Biochemist: The target is the RNA-binding S4 domain of small ribosomal subunit protein uS4 from Clostridioides difficile, and the binder is a nanobody.

Target sequence: RRLDNVVYRMGLASSRKEARQLVTHGHFTLNGNKVDIPSLIVKVGDVIEVKEKSRSSAKFKNLVEVN

Starting nanobody: QVQLQESGGGLVQAGGSLRLSCAASGTSSTVLTDGWYRQAPGKQREWVAGIDSGGILLYADFVKGRFTISRDNAKNTVFLQMNSLKPEDTAVYYCNRLVRSRGEEYKPWGKGTQVTVSS

Backbone model:
């Protein structure tokens, strides 16, 4: 699974383009290492961390409106 | 309709542990992701952790290995194990779930469970 698609599916970005930008801008680490390659394949057991600014974005608006 | 029920919150001393549960009911829907968020007084709600249908895990950087998200598919329940709790972890914790039903995607919220960490 591509890192940018995982980011999008988790709701951290409102579009695949935004998810790619978050990854290329260095918002993530994989197993403690900085990663900025959107096409990086993520495997079960990998530990991905996201920086604070990426956590509070537009996905929160969608959750409020649905609920 | 999908309904989510959080439980497991409470008062704990710093350094302590809590395990939050998010039980989903009414689901014959396809589950895409599960997530945990939190909101402290006077702050915006922030994403904490997520798990997708394939078992891929993501965490906010402030977690720093202290929290673990997991899922029991048989019980349709998602957990957040919180260890080494700090006073700044004090917040209402919410779970949500992205589901697809009859071609529609929606993301129900739970009511939240209070976590209070005393010094």
């Amino acid at each position: 699974r591509r890192l940018d698609n995982v980011v999008y599916r988790m709701g951290l970005a409102s579009s695949r383009k935004e998810a790619r930008q978050l990854v290329t801008h260095g918002h993530f680490t994989l197993n403690g290492n900085k990663v900025d390659i959107p096409s990086l394949i993520v495997k079960v057991g990998d530990v991905i961390e996201v920086k604070e600014k990426s956590r509070s974005s537009a996905k929160f608006k969608n959750l409020v409106e649905v609920n | 309709q999908v309904q989510l029920q959080e439980s497991g919150g409470g008062l704990v001393q710093a350094g302590g542990s809590l395990r939050l549960s998010c039980a989903a009911s009414g689901t014959s829907s396809t589950v895409l992701t599960d997530g945990w968020y939190r909101q402290a007084p006077g702050k915006q709600r922030e994403w904490v952790a997520g798990i997708d249908s394939g078992g891929i895990l993501l965490y906010a950087d402030f977690v720093k290995g202290r929290f673990t998200i997991s899922r029991d598919n048989a019980k349709n329940t998602v957990f957040l194990q919180m260890n080494s709790l700090k006073p700044e972890d004090t917040a209402v914790y919410y779970c949500n779930r992205l589901v697809r039903s009859r071609g529609e995607e929606y993301k129900p919220w739970g009511k939240g469970t209070q976590v209070t960490v005393s010094s």

Where do they meet?

Structural biologist: At a hydrophobic patch around target Met10, Leu12 and Ile48, flanked by arginines. Binder Tyr59 pairs its backbone with the target's Ile48 and Val50. Numbering is sequential along each chain, not an antibody scheme. All structures and outcomes here are predictions, so experiments could show different binding effects.

Biochemist: What does binder Leu58 to Tyr, in CDR2, do?

Structural biologist: It scores far below the start, which remains the running best. Leucine rests against target Val6, Met10 and Ile48, whereas tyrosine yields no reliable bound structure. Its large, hydroxyl-tipped ring may not fit.

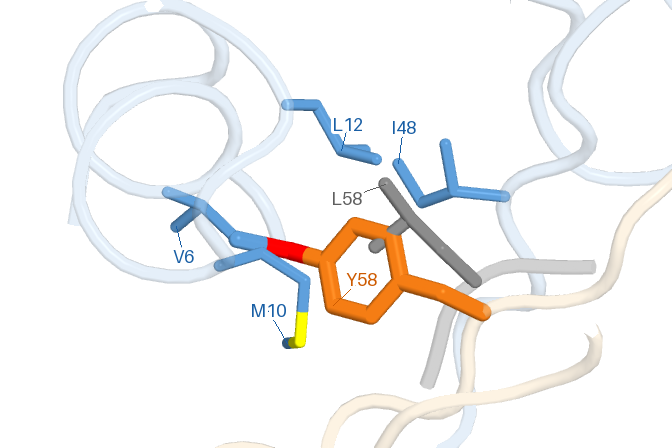
Leu58 to Tyr near target Val6, Met10, Leu12 and Ile48, with the old side chain gray, the new orange and the target blue. These views use one predicted model apiece and draw its polar contacts as dashes; some don't hold up in repeat predictions, and the text doesn't count them.

Biochemist: And Leu58 to Ile?

Structural biologist: Predicted affinity increases, making this the running best. Isoleucine keeps leucine's contacts and adds target Val7 and Leu12, while binder Trp47 gains Met10. Branching nearer the backbone apparently fits the same hydrophobic volume more snugly.

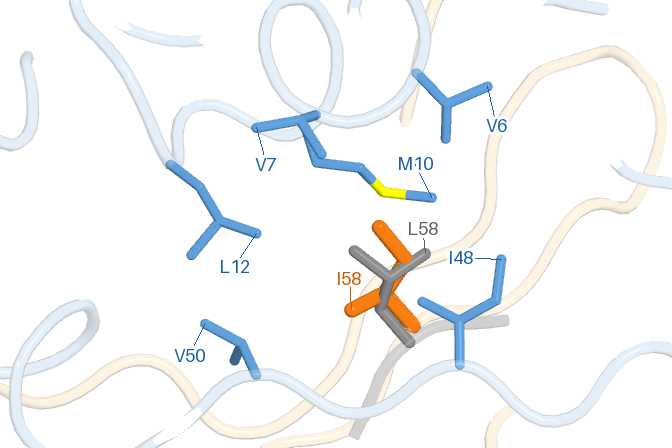
Leu58 to Ile among target Val6, Val7, Met10, Leu12 and Ile48.

Biochemist: What about Gly54 to Asp, also in CDR2?

Structural biologist: It scores level with the running best and is dropped. Glycine only grazes the target, while aspartate forms a salt bridge with its Arg1. The cost of shedding water may cancel that attraction.

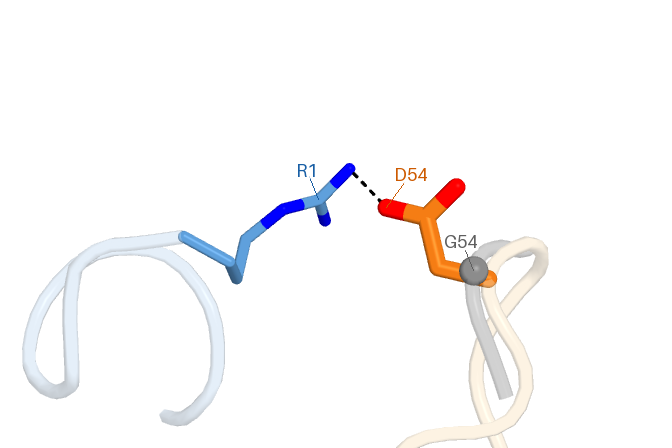
Gly54 to Asp beside target Arg1.

Biochemist: How does Thr33 to Gln, in CDR1, fare with Gly54 to Val?

Structural biologist: Predicted affinity is essentially unchanged, so neither stays. Glutamine keeps threonine's contact with target Arg9 and Met10 but loses the hydrogen bond to Arg9's backbone. Valine gains contact with target Arg1, so gains and losses may balance.

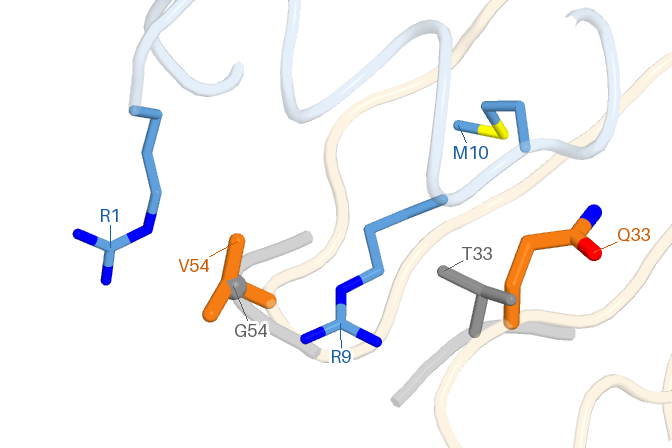
Thr33 to Gln and Gly54 to Val with target Arg1, Arg9 and Met10.

Biochemist: Take Asp52 to Gly with Ile56 to Thr.

Structural biologist: The pair scores far below the running best. Glycine loses the salt bridge to target Arg1. Ile56 covers target Val6, Val42, Lys43 and Val44, but the smaller, polar threonine retains only Val42. Either CDR2 loss could be responsible.

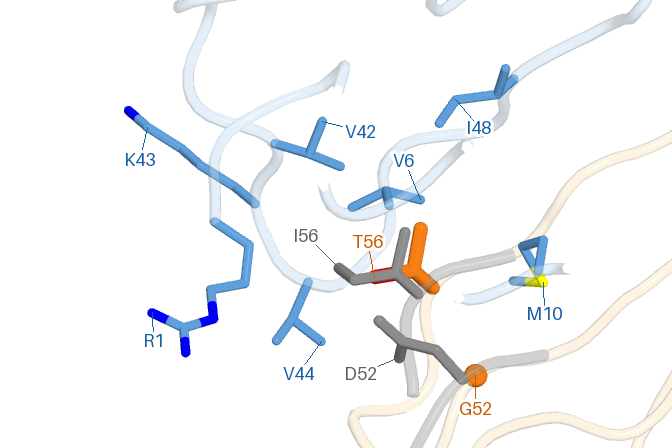
Asp52 to Gly and Ile56 to Thr near target Arg1, Val6, Val42, Lys43 and Val44.

Biochemist: And Leu32 to Phe with Gly50 to Gln?

Structural biologist: The calculation disfavors them. Phe32 makes no lasting target contact. Unlike glycine, Gln50 presses against target Met10 and hydrogen-bonds to its backbone, but the binder shifts: its Trp47 loses Met10 and its Ile58 loses Val6. Glutamine may crowd the patch, though this trial cannot separate the substitutions.

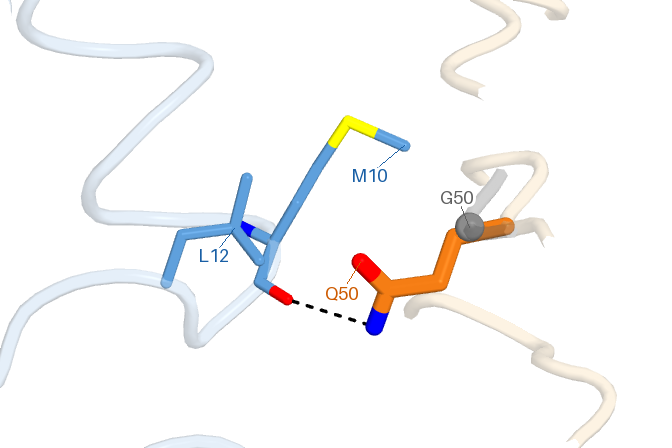
Gly50 to Gln beside target Met10 and Leu12.

Biochemist: What happens with Ile51 to Phe?

Structural biologist: Predicted affinity decreases. Both side chains merely brush target Met10, yet binder Thr33 loses its hydrogen bond and binder Ile56 loses target Val44. The ring may disturb CDR2 indirectly.

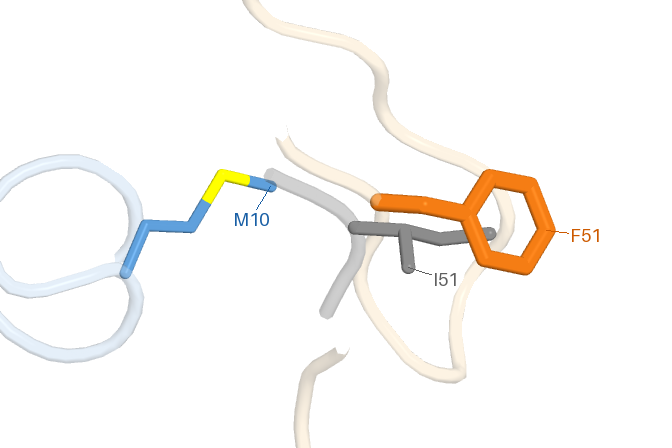
Ile51 to Phe near target Met10.

Biochemist: How about Leu57 to Ile with Lys107 to Arg, in CDR3?

Structural biologist: This scores above the running best and replaces it. Position 57 stays marginal, although neighboring Ile58 gains target Glu49. Lysine hardly reaches the target, whereas arginine's guanidinium can reach farther, and Arg107 hydrogen-bonds to the backbone of target Arg9. That is a plausible but unisolated cause.

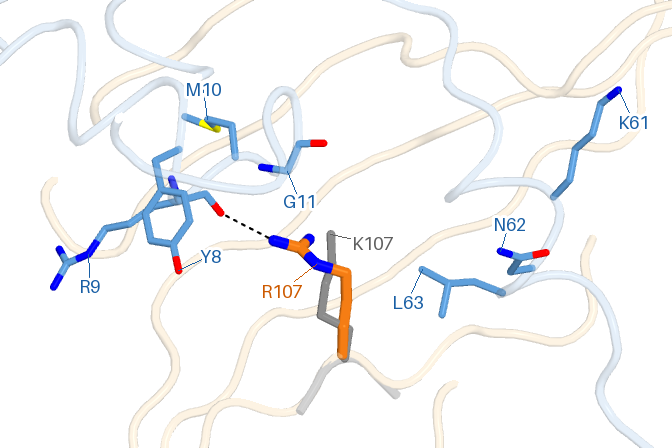
Lys107 to Arg near target Arg9, Met10, Gly11 and Asn62.

Biochemist: And Gly55 to Asn?

Structural biologist: The calculation is indifferent, so glycine stays. Either residue only skims target Val44, leaving the added amide little to do.

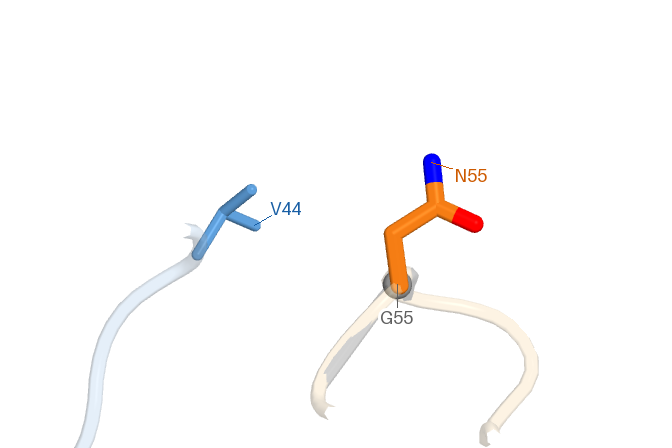
Gly55 to Asn beside target Val44.

Biochemist: Suppose Ile57 and Ile58 both return to Leu.

Structural biologist: Predicted affinity decreases. Position 57 remains peripheral, but Leu58 gives up target Val6, Glu49 and Val50, and binder Trp47 loses Met10. That agrees with the earlier preference for isoleucine at 58.

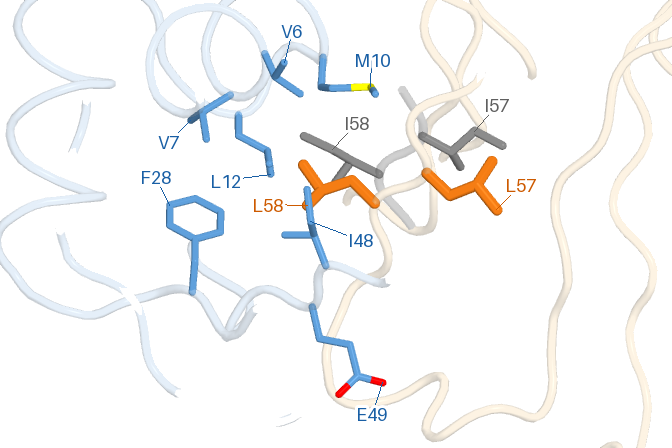
Ile57 to Leu and Ile58 to Leu near target Val6, Met10, Leu12, Ile48 and Glu49.

Biochemist: What of Ile57 to Phe with Ile58 to Val?

Structural biologist: They score below the running best. Phe57 gains backbone hydrogen bonds with target Asp46 and Ile48, but Val58 keeps only Met10 and Ile48 of isoleucine's partners. Valine branches like isoleucine but is a carbon shorter, so it probably underfills the patch. The ring could also contribute.

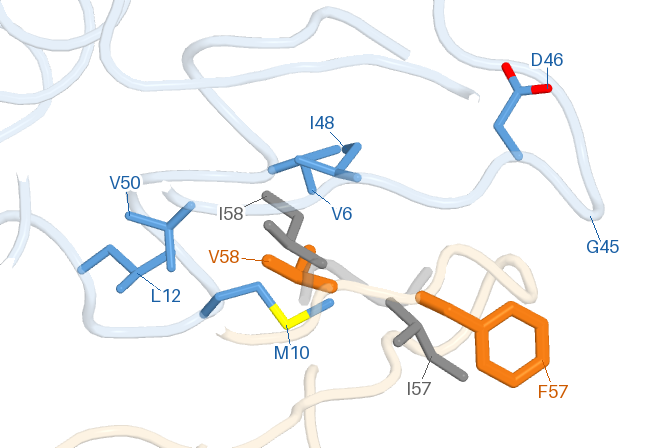
Ile57 to Phe and Ile58 to Val near target Met10, Leu12, Asp46 and Ile48.

Biochemist: And Thr33 to Gln with Ser101 to Tyr, in CDR3?

Structural biologist: The calculation favors the pair, which joins the running best. Gln33 again touches target Arg9 and Met10 without threonine's hydrogen bond, and binder Asp52 gains Met10. Neither residue at 101 holds a target contact. The contacts do not explain the gain, and Gln33 brought none when paired with Val54.

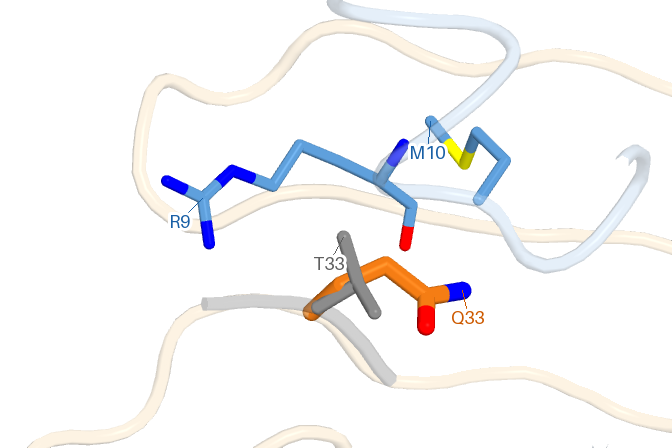
Thr33 to Gln beside target Arg9 and Met10.

Biochemist: What about Leu32 to Tyr with Arg107 to Ser?

Structural biologist: Predicted affinity decreases. Tyrosine, like leucine, only grazes target Arg9. Serine loses arginine's hydrogen bond to Arg9 and its contact with target Asn62. The binder shifts, and its Glu105 loses a salt bridge to Arg9. Serine is probably too short to anchor CDR3, though tyrosine may share the blame.

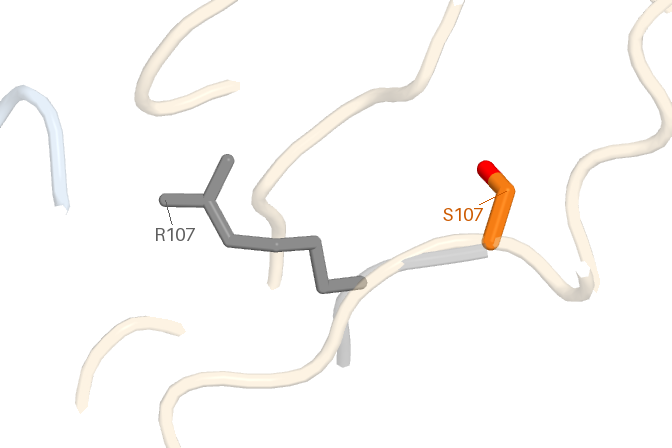
Arg107 to Ser, with the old binder laid onto the new pose and no target residue close enough to draw.

Biochemist: How does Gln33 to Glu do with Gly50 to Asn?

Structural biologist: It scores far below the running best. Gln33 lies against target Arg9 and Met10, and Gly50 is close to Met10, but the variant has no dependable pose to inspect. Burying a charge or crowding the methionine could be costly.

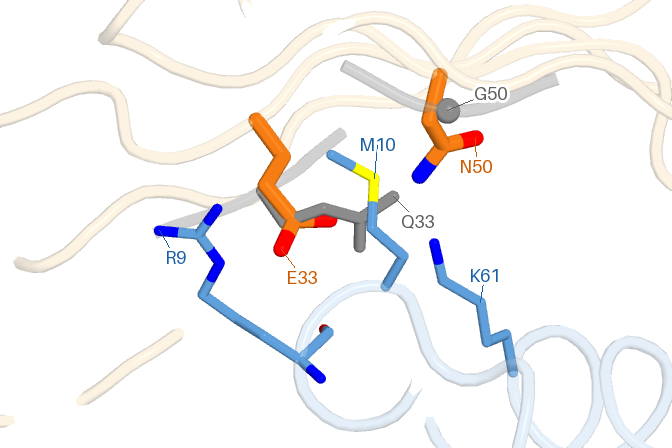
Gln33 to Glu and Gly50 to Asn near target Arg9, Met10 and Lys61.

Biochemist: And Ile51 to Phe with Asp52 to Glu?

Structural biologist: This is disfavored by the calculation. Glutamate preserves aspartate's salt bridge to target Arg1 and contact with Met10, while position 51 still hardly touches the target. Phe51 was disfavored alone, so glutamate need not be at fault.

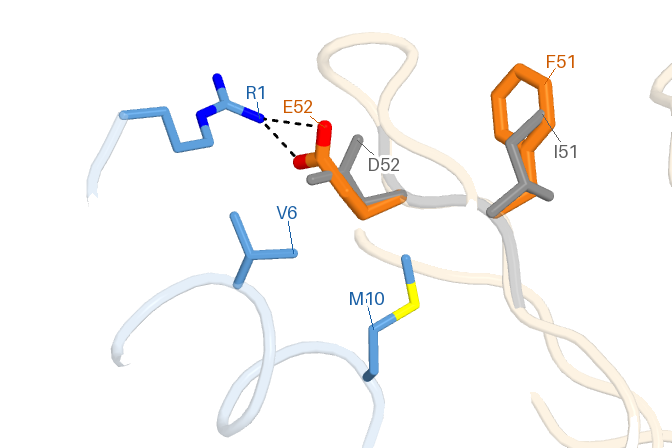
Ile51 to Phe and Asp52 to Glu near target Arg1, Val6 and Met10.

Biochemist: What about Glu105 to Asp with Arg107 to Lys?

Structural biologist: Predicted affinity decreases. Aspartate loses the salt bridge to target Arg9, and lysine loses both the hydrogen bond to Arg9 and the contact with target Asn62. The charges are unchanged, suggesting that reach and hydrogen-bond geometry matter.

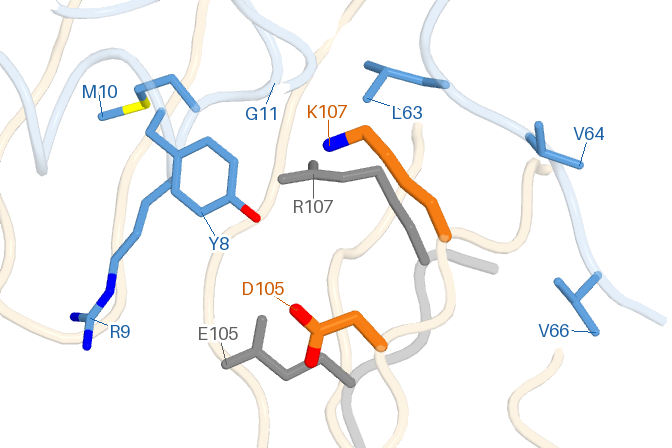
Glu105 to Asp and Arg107 to Lys near target Arg9, Met10 and Gly11.

Biochemist: Which design is best overall?

Structural biologist: The one carrying Thr33 to Gln, Leu57 to Ile, Leu58 to Ile, Ser101 to Tyr and Lys107 to Arg. It scores far above the start, with a confidently predicted interface.

Final nanobody: QVQLQESGGGLVQAGGSLRLSCAASGTSSTVLQDGWYRQAPGKQREWVAGIDSGGIIIYADFVKGRFTISRDNAKNTVFLQMNSLKPEDTAVYYCNRLVRYRGEEYRPWGKGTQVTVSS

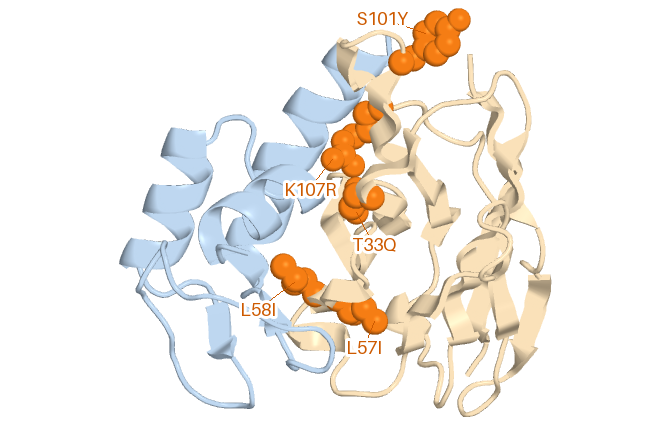
The final complex, with the target pale blue, the binder pale orange and side chains that differ from the start as orange spheres.

Biochemist: So what does this target want from a binder?

Structural biologist: The predictions favor closely fitted hydrophobic side chains: binder Ile58 and Trp47 against target Met10, Leu12 and Val50, and binder Ile56 over target Val42 to Val44. Of these, only Ile58 is tested alone. Binder Tyr59 and Asp61 supply backbone pairing throughout the successive best designs.

Around that core, the favored design meets the target's arginines with acids: Asp52 for Arg1, Glu105 for Arg9, and Glu46 and Asp61 for Arg55. Binder Arg107 reaches the backbone of target Arg9.

The predictions argue against tyrosine at binder position 58 and phenylalanine at 51. Paired substitutions also caution against enlarging Gly50, stripping back Asp52 and Ile56, or shortening Glu105 and Arg107. The side chains tried at 54 and 55 bring no evident gain.